The target is the RRM domain of Regulator of rDNA transcription protein 5 from Vanderwaltozyma polyspora.

Target sequence: DTVYCGYLPKNTTDADLREHFKDYNPQEIWIFRTRAAKGPMHLQLHRHYTAALITLNSPETIAKIAEVTSTKKILGKKISVKPAYI

Starting antibody Fv, with heavy (H:) and light (L:) chains each numbered sequentially: VH: EVQLLESGGGLVQPGGSLRLSCAASGFTISNSIISWVRQAPGKGLEWVSSILVIGGQTYYADSVKGRFTISRDNSKNTLYLQMNSLRAEDTAVYYCARLPGIVVGGGRRRYVWGQGTTVTVSS VL: QAVLTQPASLSASPGASASLTCTLRSGINVGDYDIYWYQQKPGSPPQYLLRYYSDSNKQQGSGVPSRFSGSKDASANAGILLISGLQSEDEADYYCMIKLGNIFVFGGGTKLTVL

Backbone model:
């Protein structure tokens, strides 16, 4: 049971994510940089976004967790939370 | 059963190139963090490179940056390590490993290593 | 200074316990990291043993006996692998590992001898 968090602030820490997901028993966290796969190719010059994968140990479904947690900001910024597919 | 099988090792001269392959079975490599880890004769483990689950980002140890390229072919469920500009200090057994971390999708976490393939860089 | 430091060797008797340490470099706080442990027997690849972050956030490897456990010593800035009820098959090299940013770092390994 893993979520993908996109568009995280550059200075997001493991602690920020543990607080954000505190109601869902976060376990392992991976913060990484990724190139924008969204948006026009000609506007992606040297642009990288901070993202994370978070494993959760919760009875709630991943889809419900992603819906609830995507409504909240991290460090004052809107983020994306999705089930980690594949 | 979850397995990794390396191939492509051999003897190569300094400055030469070699491509290692790691065939995965029993799981989809794009769902895991897959890495190369090496072990020089009589020495400990040294992480070499990883490729991430989502986005396919690649990371390298400082000792190999600019010389080695990790990649994967999802249609063949296979990981590769292209090694260029080889040096004597690259001599090691190279393991393909599903390192601990986040696994996308269901199922048990099985953090397996292959048997290794030997690379010898010598004049 | 190495990121992770392990003693080169350790000896213990069958039935006893062995406490293997993995000390993080000054400036890297053990409380902030998952500590992963691996066992490697001669002629074989390493095998994953366990991960320890905290008592509520840990994972035992598949098929790994419960006599293997992890902990941390915050005052020593170290991860600890405890092996209780030592058996002769526990004689092996043991490595710790952390994820530091987007890279992995292994300790130098400890050779455990069971005499």
């Amino acid at each position: 049971d893993t979520v993908y968090c996109g568009y995280l602030p550059k200075n997001t820490t493991d602690a920020d994510l543990r607080e954000h997901f505190k109601d869902y028993n976060p376990q392992e966290i991976w913060i990484f940089r990724t190139r924008a796969a969204k948006g026009p190719m000609h506007l992606q010059l040297h642009r990288h976004y901070t993202a994370a994968l978070i494993t959760l140990n919760s009875p709630e479904t991943i889809a419900k967790i992603a819906e609830v947690t995507s409504t909240k900001k991290i460090l004052g910024k809107k983020i994306s939370v999705k089930p980690a597919y594949i | 059963e979850v397995q990794l099988l390396e191939s492509g090792g051999g003897l190569v001269q300094p400055g030469g190139s070699l491509r290692l392959s790691c065939a995965a079975s029993g799981f989809t490599i794009s769902n895991s963090i897959i890495s190369w880890v090496r072990q020089a004769p009589g020495k400990g483990l040294e992480w070499v490179s990883s490729i991430l689950v989502i986005g396919g980002q690649t990371y390298y140890a400082d000792s190999v940056k600019g010389r080695f390229t990790i990649s994967r072919d999802n249609s063949k469920n296979t990981l590769y390590l292209q090694m260029n500009s080889l040096r004597a200090e690259d001599t090691a057994v190279y393991y393909c490993a599903r390192l601990p971390g986040i696994v996308v999708g269901g199922g048990r976490r099985r953090y397996v290593w292959g048997q290794g393939t030997t690379v010898t860089v010598s004049s | 200074q190495a990121v992770l430091t392990q003693p080169a060797s350790l000896s213990a008797s069958p039935g006893a316990s062995a406490s293997l340490t993995c000390t993080l470099r000054s400036g890297i706080n053990v409380g902030d990291y998952d500590i992963y442990w691996y066992q490697q027997k001669p002629g074989s690849p390493p095998q994953y043993l366990l991960r320890y972050y905290s008592d509520s956030n840990k994972q035992q490897g598949s098929g790994v006996p419960s006599r293997f456990s992890g902990s941390k010593d915050a005052s020593a800035n170290a991860g600890i692998l405890l092996i209780s009820g030592l058996q002769s098959e526990d004689e092996a090299d043991y490595y710790c590992m952390i994820k530091l940013g987007n890279i992995f770092v292994f300790g130098g390994g400890t050779k455990l001898t069971v005499l």

All structures and binding effects described here are computed predictions, not experimental measurements.

## L:D34N

The first mutant replaces L:Asp34, a CDR-L1 residue with no stable contact to the target (whose residues carry no prefix). Predicted binding improves on the starting design, and this mutant becomes the template for further substitutions. L:Asn34 hydrogen-bonds to Glu28 and the Gln27 backbone. A neutral amide probably suits this acidic spot because it can donate hydrogen bonds where a carboxylate would be repelled.

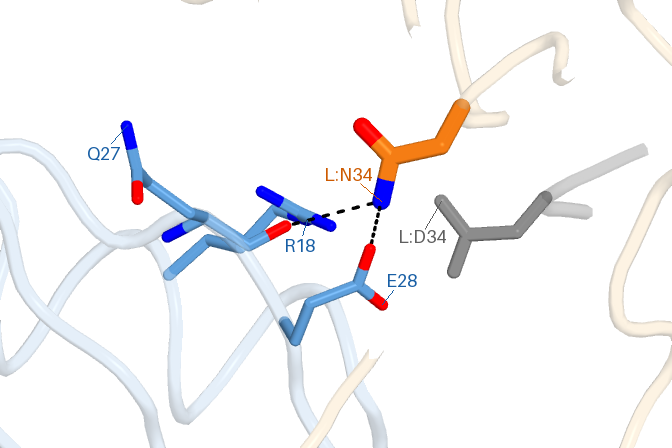
L:D34N beside Arg18, Gln27 and Glu28, with the old side chain in gray, the new one in orange and target residues in blue. In every panel, a dashed line is a polar contact in that particular model; the discussion ignores those that don't recur across predictions.

## L:N57T and L:F104W

In the template, L:Asn57 of CDR-L2 hydrogen-bonds to the Pro26 backbone, and L:Phe104 of CDR-L3 rests against Trp30. The predicted outcome of substituting both is a loss of engagement. L:Trp104 still meets Trp30, whereas L:Thr57 lies against Gln27 without the backbone bond. That missing bond may matter, although the substitutions cannot be separated.

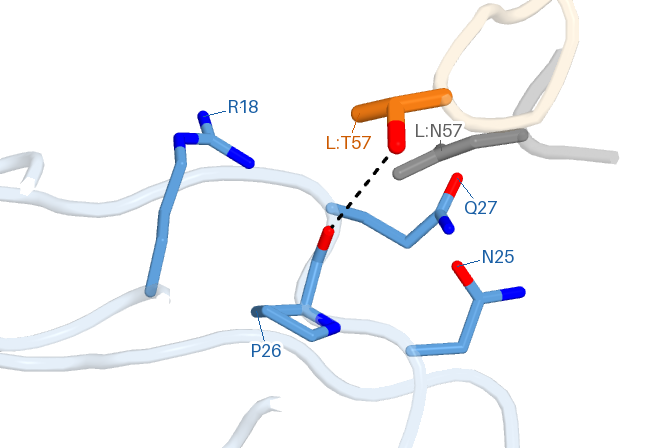
L:N57T with target residues Arg18, Asn25, Pro26 and Gln27.

## L:N34H and L:R51T

This pair alters L:Asn34, bonded to Gln27 and Glu28, and the framework residue L:Arg51, which adjoins Gln27. With both substitutions, the antibody is expected to bind more loosely than the template. L:His34 touches Gln27 but forms neither hydrogen bond, and L:Thr51 has no lasting contact, so a weaker hold on this strand is the likely cause.

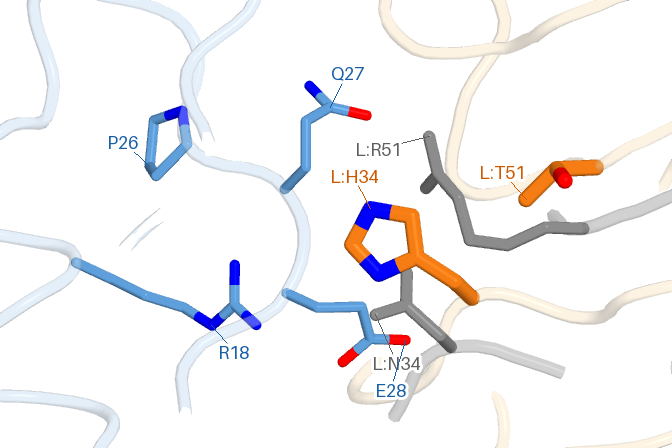
L:N34H and L:R51T with target residues Arg18, Pro26, Gln27 and Glu28.

## H:G105R

H:Gly105 in CDR-H3 only grazes Ile86. Arginine here leaves predicted binding essentially unchanged, and the template is kept. H:Arg105 hydrogen-bonds to the Tyr85 backbone, but H:Val103 loses its backbone bond to Thr2 and H:Val104 leaves Ala84, which may cancel the gain.

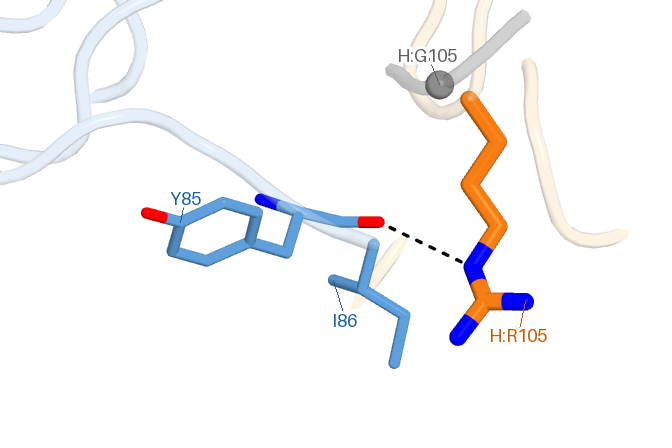
H:G105R with target residues Tyr85 and Ile86.

## H:S30D and L:K99G

H:Ser30 in CDR-H1 makes marginal contact with Ile86, while L:Lys99 in CDR-L3 lies along Trp30 and hydrogen-bonds to the Ile29 backbone. The computed outcome of replacing them is a large loss. No reliable pose emerges, so new contacts cannot be assigned. Removing the well-engaged lysine side chain is a plausible cause, though the added aspartate may contribute.

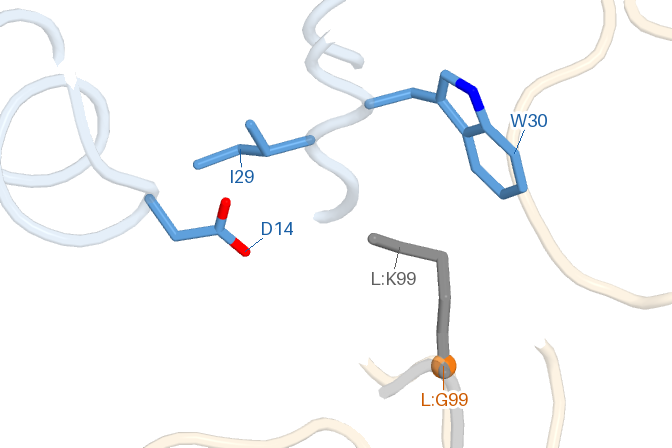
L:K99G superposed on the template's pose, with target residues Asp14, Ile29 and Trp30.

## H:I54L and H:G101S

H:Ile54 in CDR-H2 sits against Tyr4 and Leu53, and H:Gly101 in CDR-H3 brushes Glu28 and Thr55. Once both are substituted, the antibody is predicted to bind much as before, so neither change is retained. H:Leu54 contacts Ile86 instead, and H:Ser101 only skims Glu28 and Trp30. One hydrophobic contact appears to stand in for another.

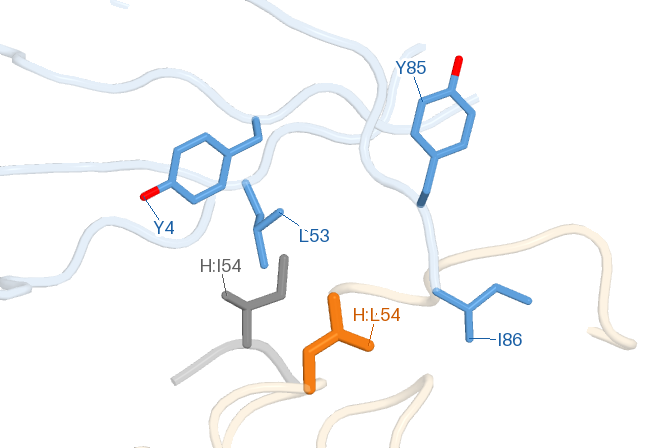
H:I54L with target residues Tyr4, Leu53, Tyr85 and Ile86.

## H:I54P and H:G101N

The same positions, one against Tyr4 and Leu53 and the other near Glu28 and Thr55, now receive proline and asparagine. Predicted binding falls far below the template's. H:Asn101 gains a backbone hydrogen bond to Glu28, but H:Pro54 scarcely reaches Phe32, Leu53 and Ile86, and H:Asn31 loses Ile86. Proline may sacrifice hydrophobic packing and distort the loop, although its effect is not isolated.

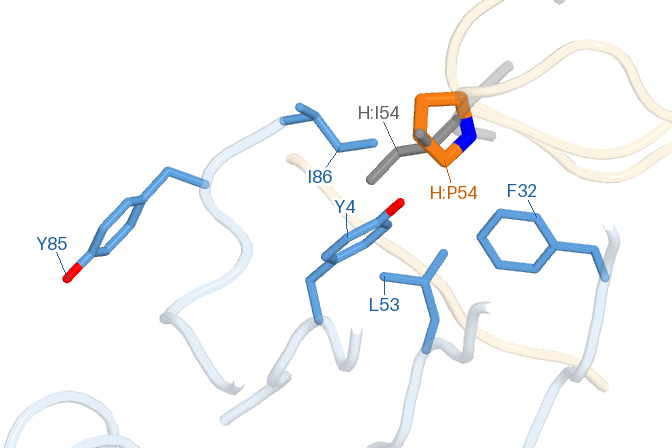
H:I54P with target residues Tyr4, Phe32, Leu53, Tyr85 and Ile86.

## H:I54W and L:N57H

This mutant changes H:Ile54, the neighbor of Tyr4 and Leu53, together with L:Asn57, which bonds to the Pro26 backbone. The modelled result is a large loss of engagement. H:Trp54 contacts Tyr4 and Ile86 and bonds to the Tyr85 backbone, while L:His57 bonds to Asn25. The former Leu53 and Pro26 interactions disappear, but the contacts do not readily explain so large a decline.

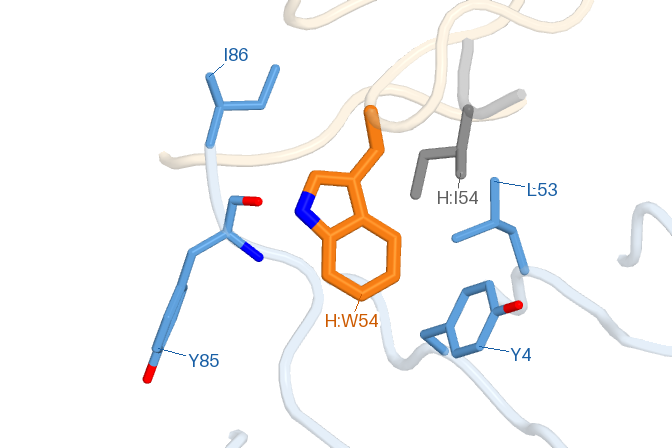
H:I54W with target residues Tyr4, Leu53, Tyr85 and Ile86.

## H:I33P

H:Ile33 in CDR-H1 leans on Trp30. With proline in its place, the antibody is expected to bind about as well, and the template stands. H:Pro33 has no persistent contact and the pose shifts: H:Leu52 and H:Gln57 leave Phe32, while L:Lys99 gains a salt bridge to Asp14 and L:Asp32 meets Ala15. New light-chain contacts may offset the heavy-chain losses.

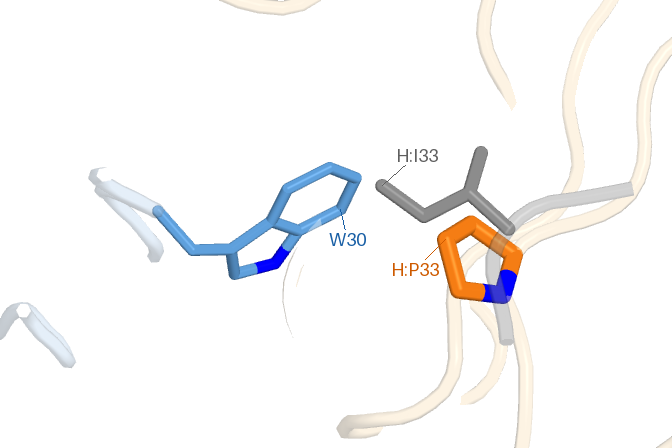
H:I33P with target residue Trp30, the template being superposed on the new pose.

## H:G55M and H:R110L

Neither H:Gly55 in CDR-H2 nor H:Arg110 in CDR-H3 contacts the target consistently. Substituting both improves predicted binding, and the pair joins L:D34N in the template. H:Met55 reaches Phe32, while H:Leu110 remains off the interface. Elsewhere, L:Lys99 pairs with Asp14 and L:Asn102 bonds to the Ile31 backbone. Flexible, nonpolar methionine plausibly suits the aromatic ring, though an indirect benefit from H:R110L cannot be excluded.

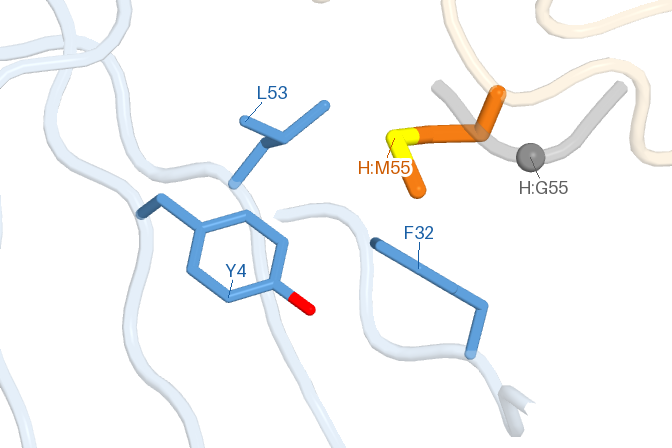
H:G55M with target residues Tyr4, Phe32 and Leu53.

## H:V103K and L:N102M

The backbone of H:Val103 in CDR-H3 hydrogen-bonds to Thr2, and L:Asn102 in CDR-L3 touches Trp30 and bonds to the Ile31 backbone. The predicted outcome for this pair is a large loss relative to the new template. H:Lys103 hardly meets Asp1 or Ile86, and L:Met102 lies against Ile31 and Phe32. Each position gives up its hydrogen bond, and either loss could underlie the result.

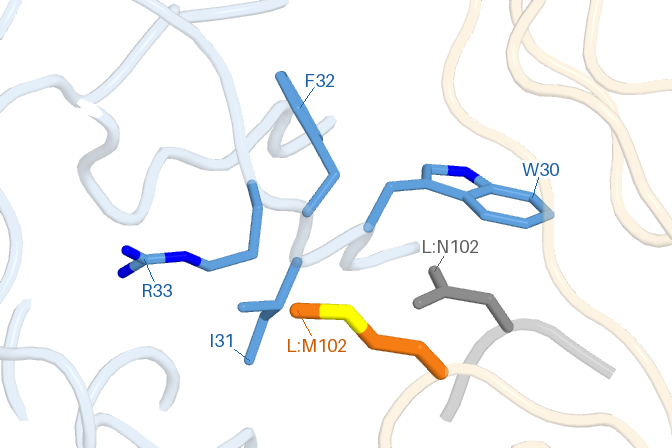
L:N102M with target residues Trp30, Ile31, Phe32 and Arg33.

## L:N102W

Here L:Asn102, with its Trp30 contact and Ile31 bond, is replaced alone. The resulting antibody is predicted to bind far more loosely. L:Trp102 spreads across Trp30, Ile31 and Phe32, but the backbone bond is gone, as is the salt bridge from L:Lys99 to Asp14. As the methionine mutant also suggests, added hydrophobic surface seems a poor substitute for a small, well-placed amide.

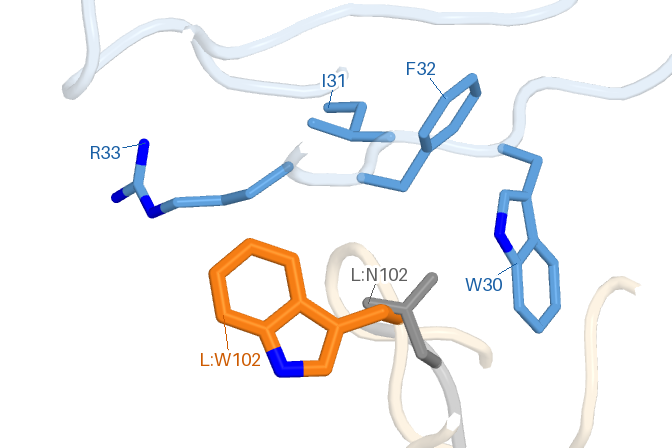
L:N102W with target residues Trp30, Ile31, Phe32 and Arg33.

## H:G101H and H:G105N

These CDR-H3 glycines lightly touch Glu28 and Ile86, respectively. Replacing both is a predicted regression from the template. H:Asn105 contacts Ile86 and bonds to its backbone, but H:His101 engages little, and H:Val104 loses Tyr85 while L:Asn34 loses its Glu28 bond. Extra bulk in the loop may unsettle neighboring interactions.

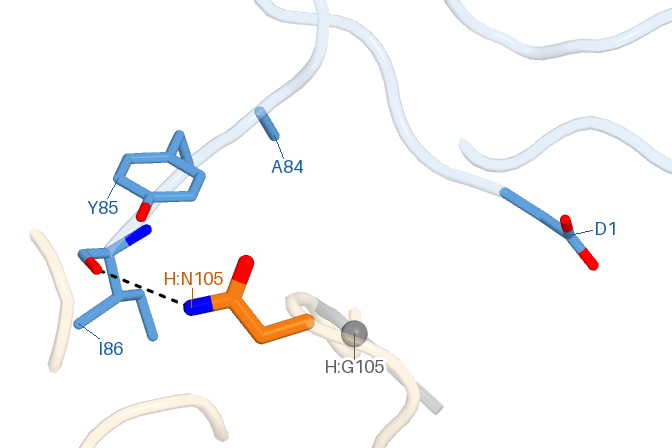
H:G105N with target residues Asp1, Ala84, Tyr85 and Ile86.

## H:M55Y and L:N34D

H:Met55 rests on Phe32, and L:Asn34 bonds to Gln27 and Glu28. The computed effect of exchanging them for tyrosine and aspartate is a large loss of engagement. H:Tyr55 contacts Tyr4, Phe32 and Leu53. L:Asp34 forms a salt bridge with Arg18 in place of the amide's bonds, and Glu28 trades L:Tyr36 and L:Arg51 for heavy-chain partners. The first mutant points to the restored aspartate as a cause, though tyrosine may share responsibility.

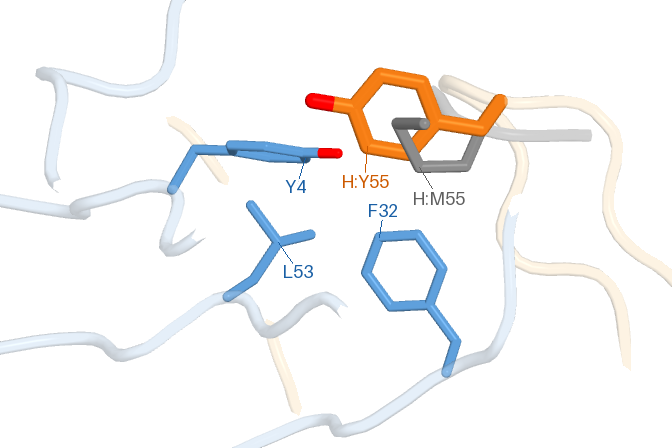
H:M55Y with target residues Tyr4, Phe32 and Leu53.

## H:I33A and H:G101S

H:Ile33 contacts Trp30, and H:Gly101 lies just within reach of Glu28. With both substituted, the antibody is expected to bind more loosely. H:Ala33 still meets Trp30 and H:Ser101 stays peripheral, but light-chain bonds to Asp14, Asn25 and Glu28 are lost. Because serine at H:101 and proline at H:33 are tolerated in earlier mutants, reduced Trp30 packing alone is an incomplete explanation.

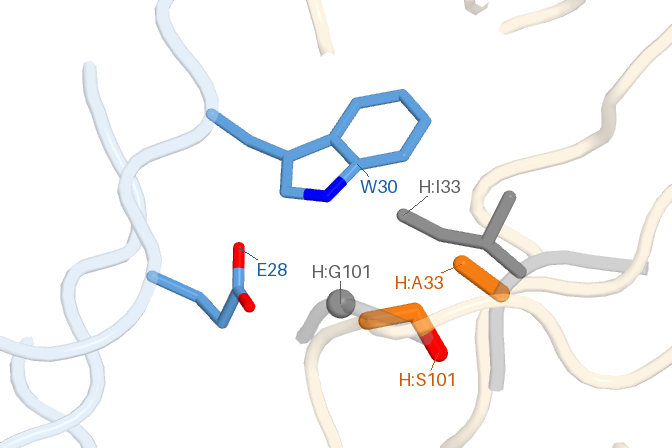
H:I33A and H:G101S with target residues Glu28 and Trp30.

## H:L52F and H:P100L

H:Leu52 in CDR-H2 nestles among Trp30, Phe32 and Leu53, whereas H:Pro100 in CDR-H3 has no stable contact. This pair improves predicted binding over the template, and both substitutions are kept. H:Phe52 retains the same partners, and H:Leu100 reaches Glu28 and Trp30. The H:Gly101 backbone now bonds to Glu28, and H:Ile102 gains Ile29 and Thr55. Aromatic packing and a loop freed from proline's constraint may both contribute.

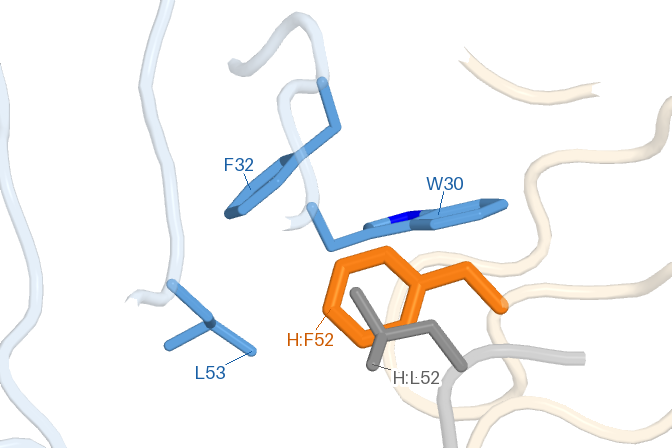
H:L52F with target residues Trp30, Phe32 and Leu53.

## Preferences of the target

The best design carries L:D34N, H:G55M, H:R110L, H:L52F and H:P100L. It has a confidently modelled interface and is predicted to bind far better than the starting antibody.

Its sequence is: VH: EVQLLESGGGLVQPGGSLRLSCAASGFTISNSIISWVRQAPGKGLEWVSSIFVIMGQTYYADSVKGRFTISRDNSKNTLYLQMNSLRAEDTAVYYCARLLGIVVGGGRRLYVWGQGTTVTVSS VL: QAVLTQPASLSASPGASASLTCTLRSGINVGDYNIYWYQQKPGSPPQYLLRYYSDSNKQQGSGVPSRFSGSKDASANAGILLISGLQSEDEADYYCMIKLGNIFVFGGGTKLTVL

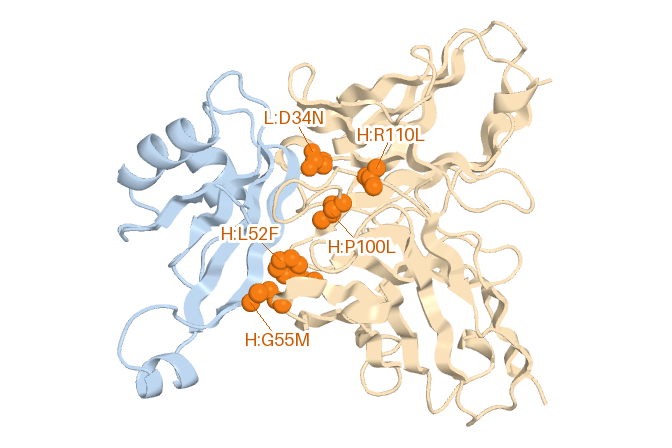
The final complex, with the target in pale blue, the antibody in pale orange and side chains that differ from the start as orange spheres.

The predictions favor hydrophobic and aromatic side chains around Trp30, Phe32 and Leu53. H:Phe52, H:Met55, H:Leu100 and H:Ile102 cover this patch, supported by H:Ile33, H:Tyr59 and L:Phe104, although the heavy-chain gains are known only as pairs.

Along the target's backbone, they favor polar partners: L:Asn57 for Pro26, L:Asn34 for Gln27, L:Asn102 for Ile31, and L:Lys99 for Ile29, with its charge also meeting Asp14. Glu28 takes hydrogen bonds from L:Tyr36, H:Tyr111 and the H:Gly101 backbone.

The clearest features to avoid are a negative charge at L:34 and a bulky hydrophobic residue at L:102. Paired substitutions argue more tentatively for keeping lysine at L:99, valine at H:103, a branched aliphatic residue at H:54 and a small one at H:101. Added packing tends to help predicted binding only when the light chain's hydrogen bonds to the target backbone survive.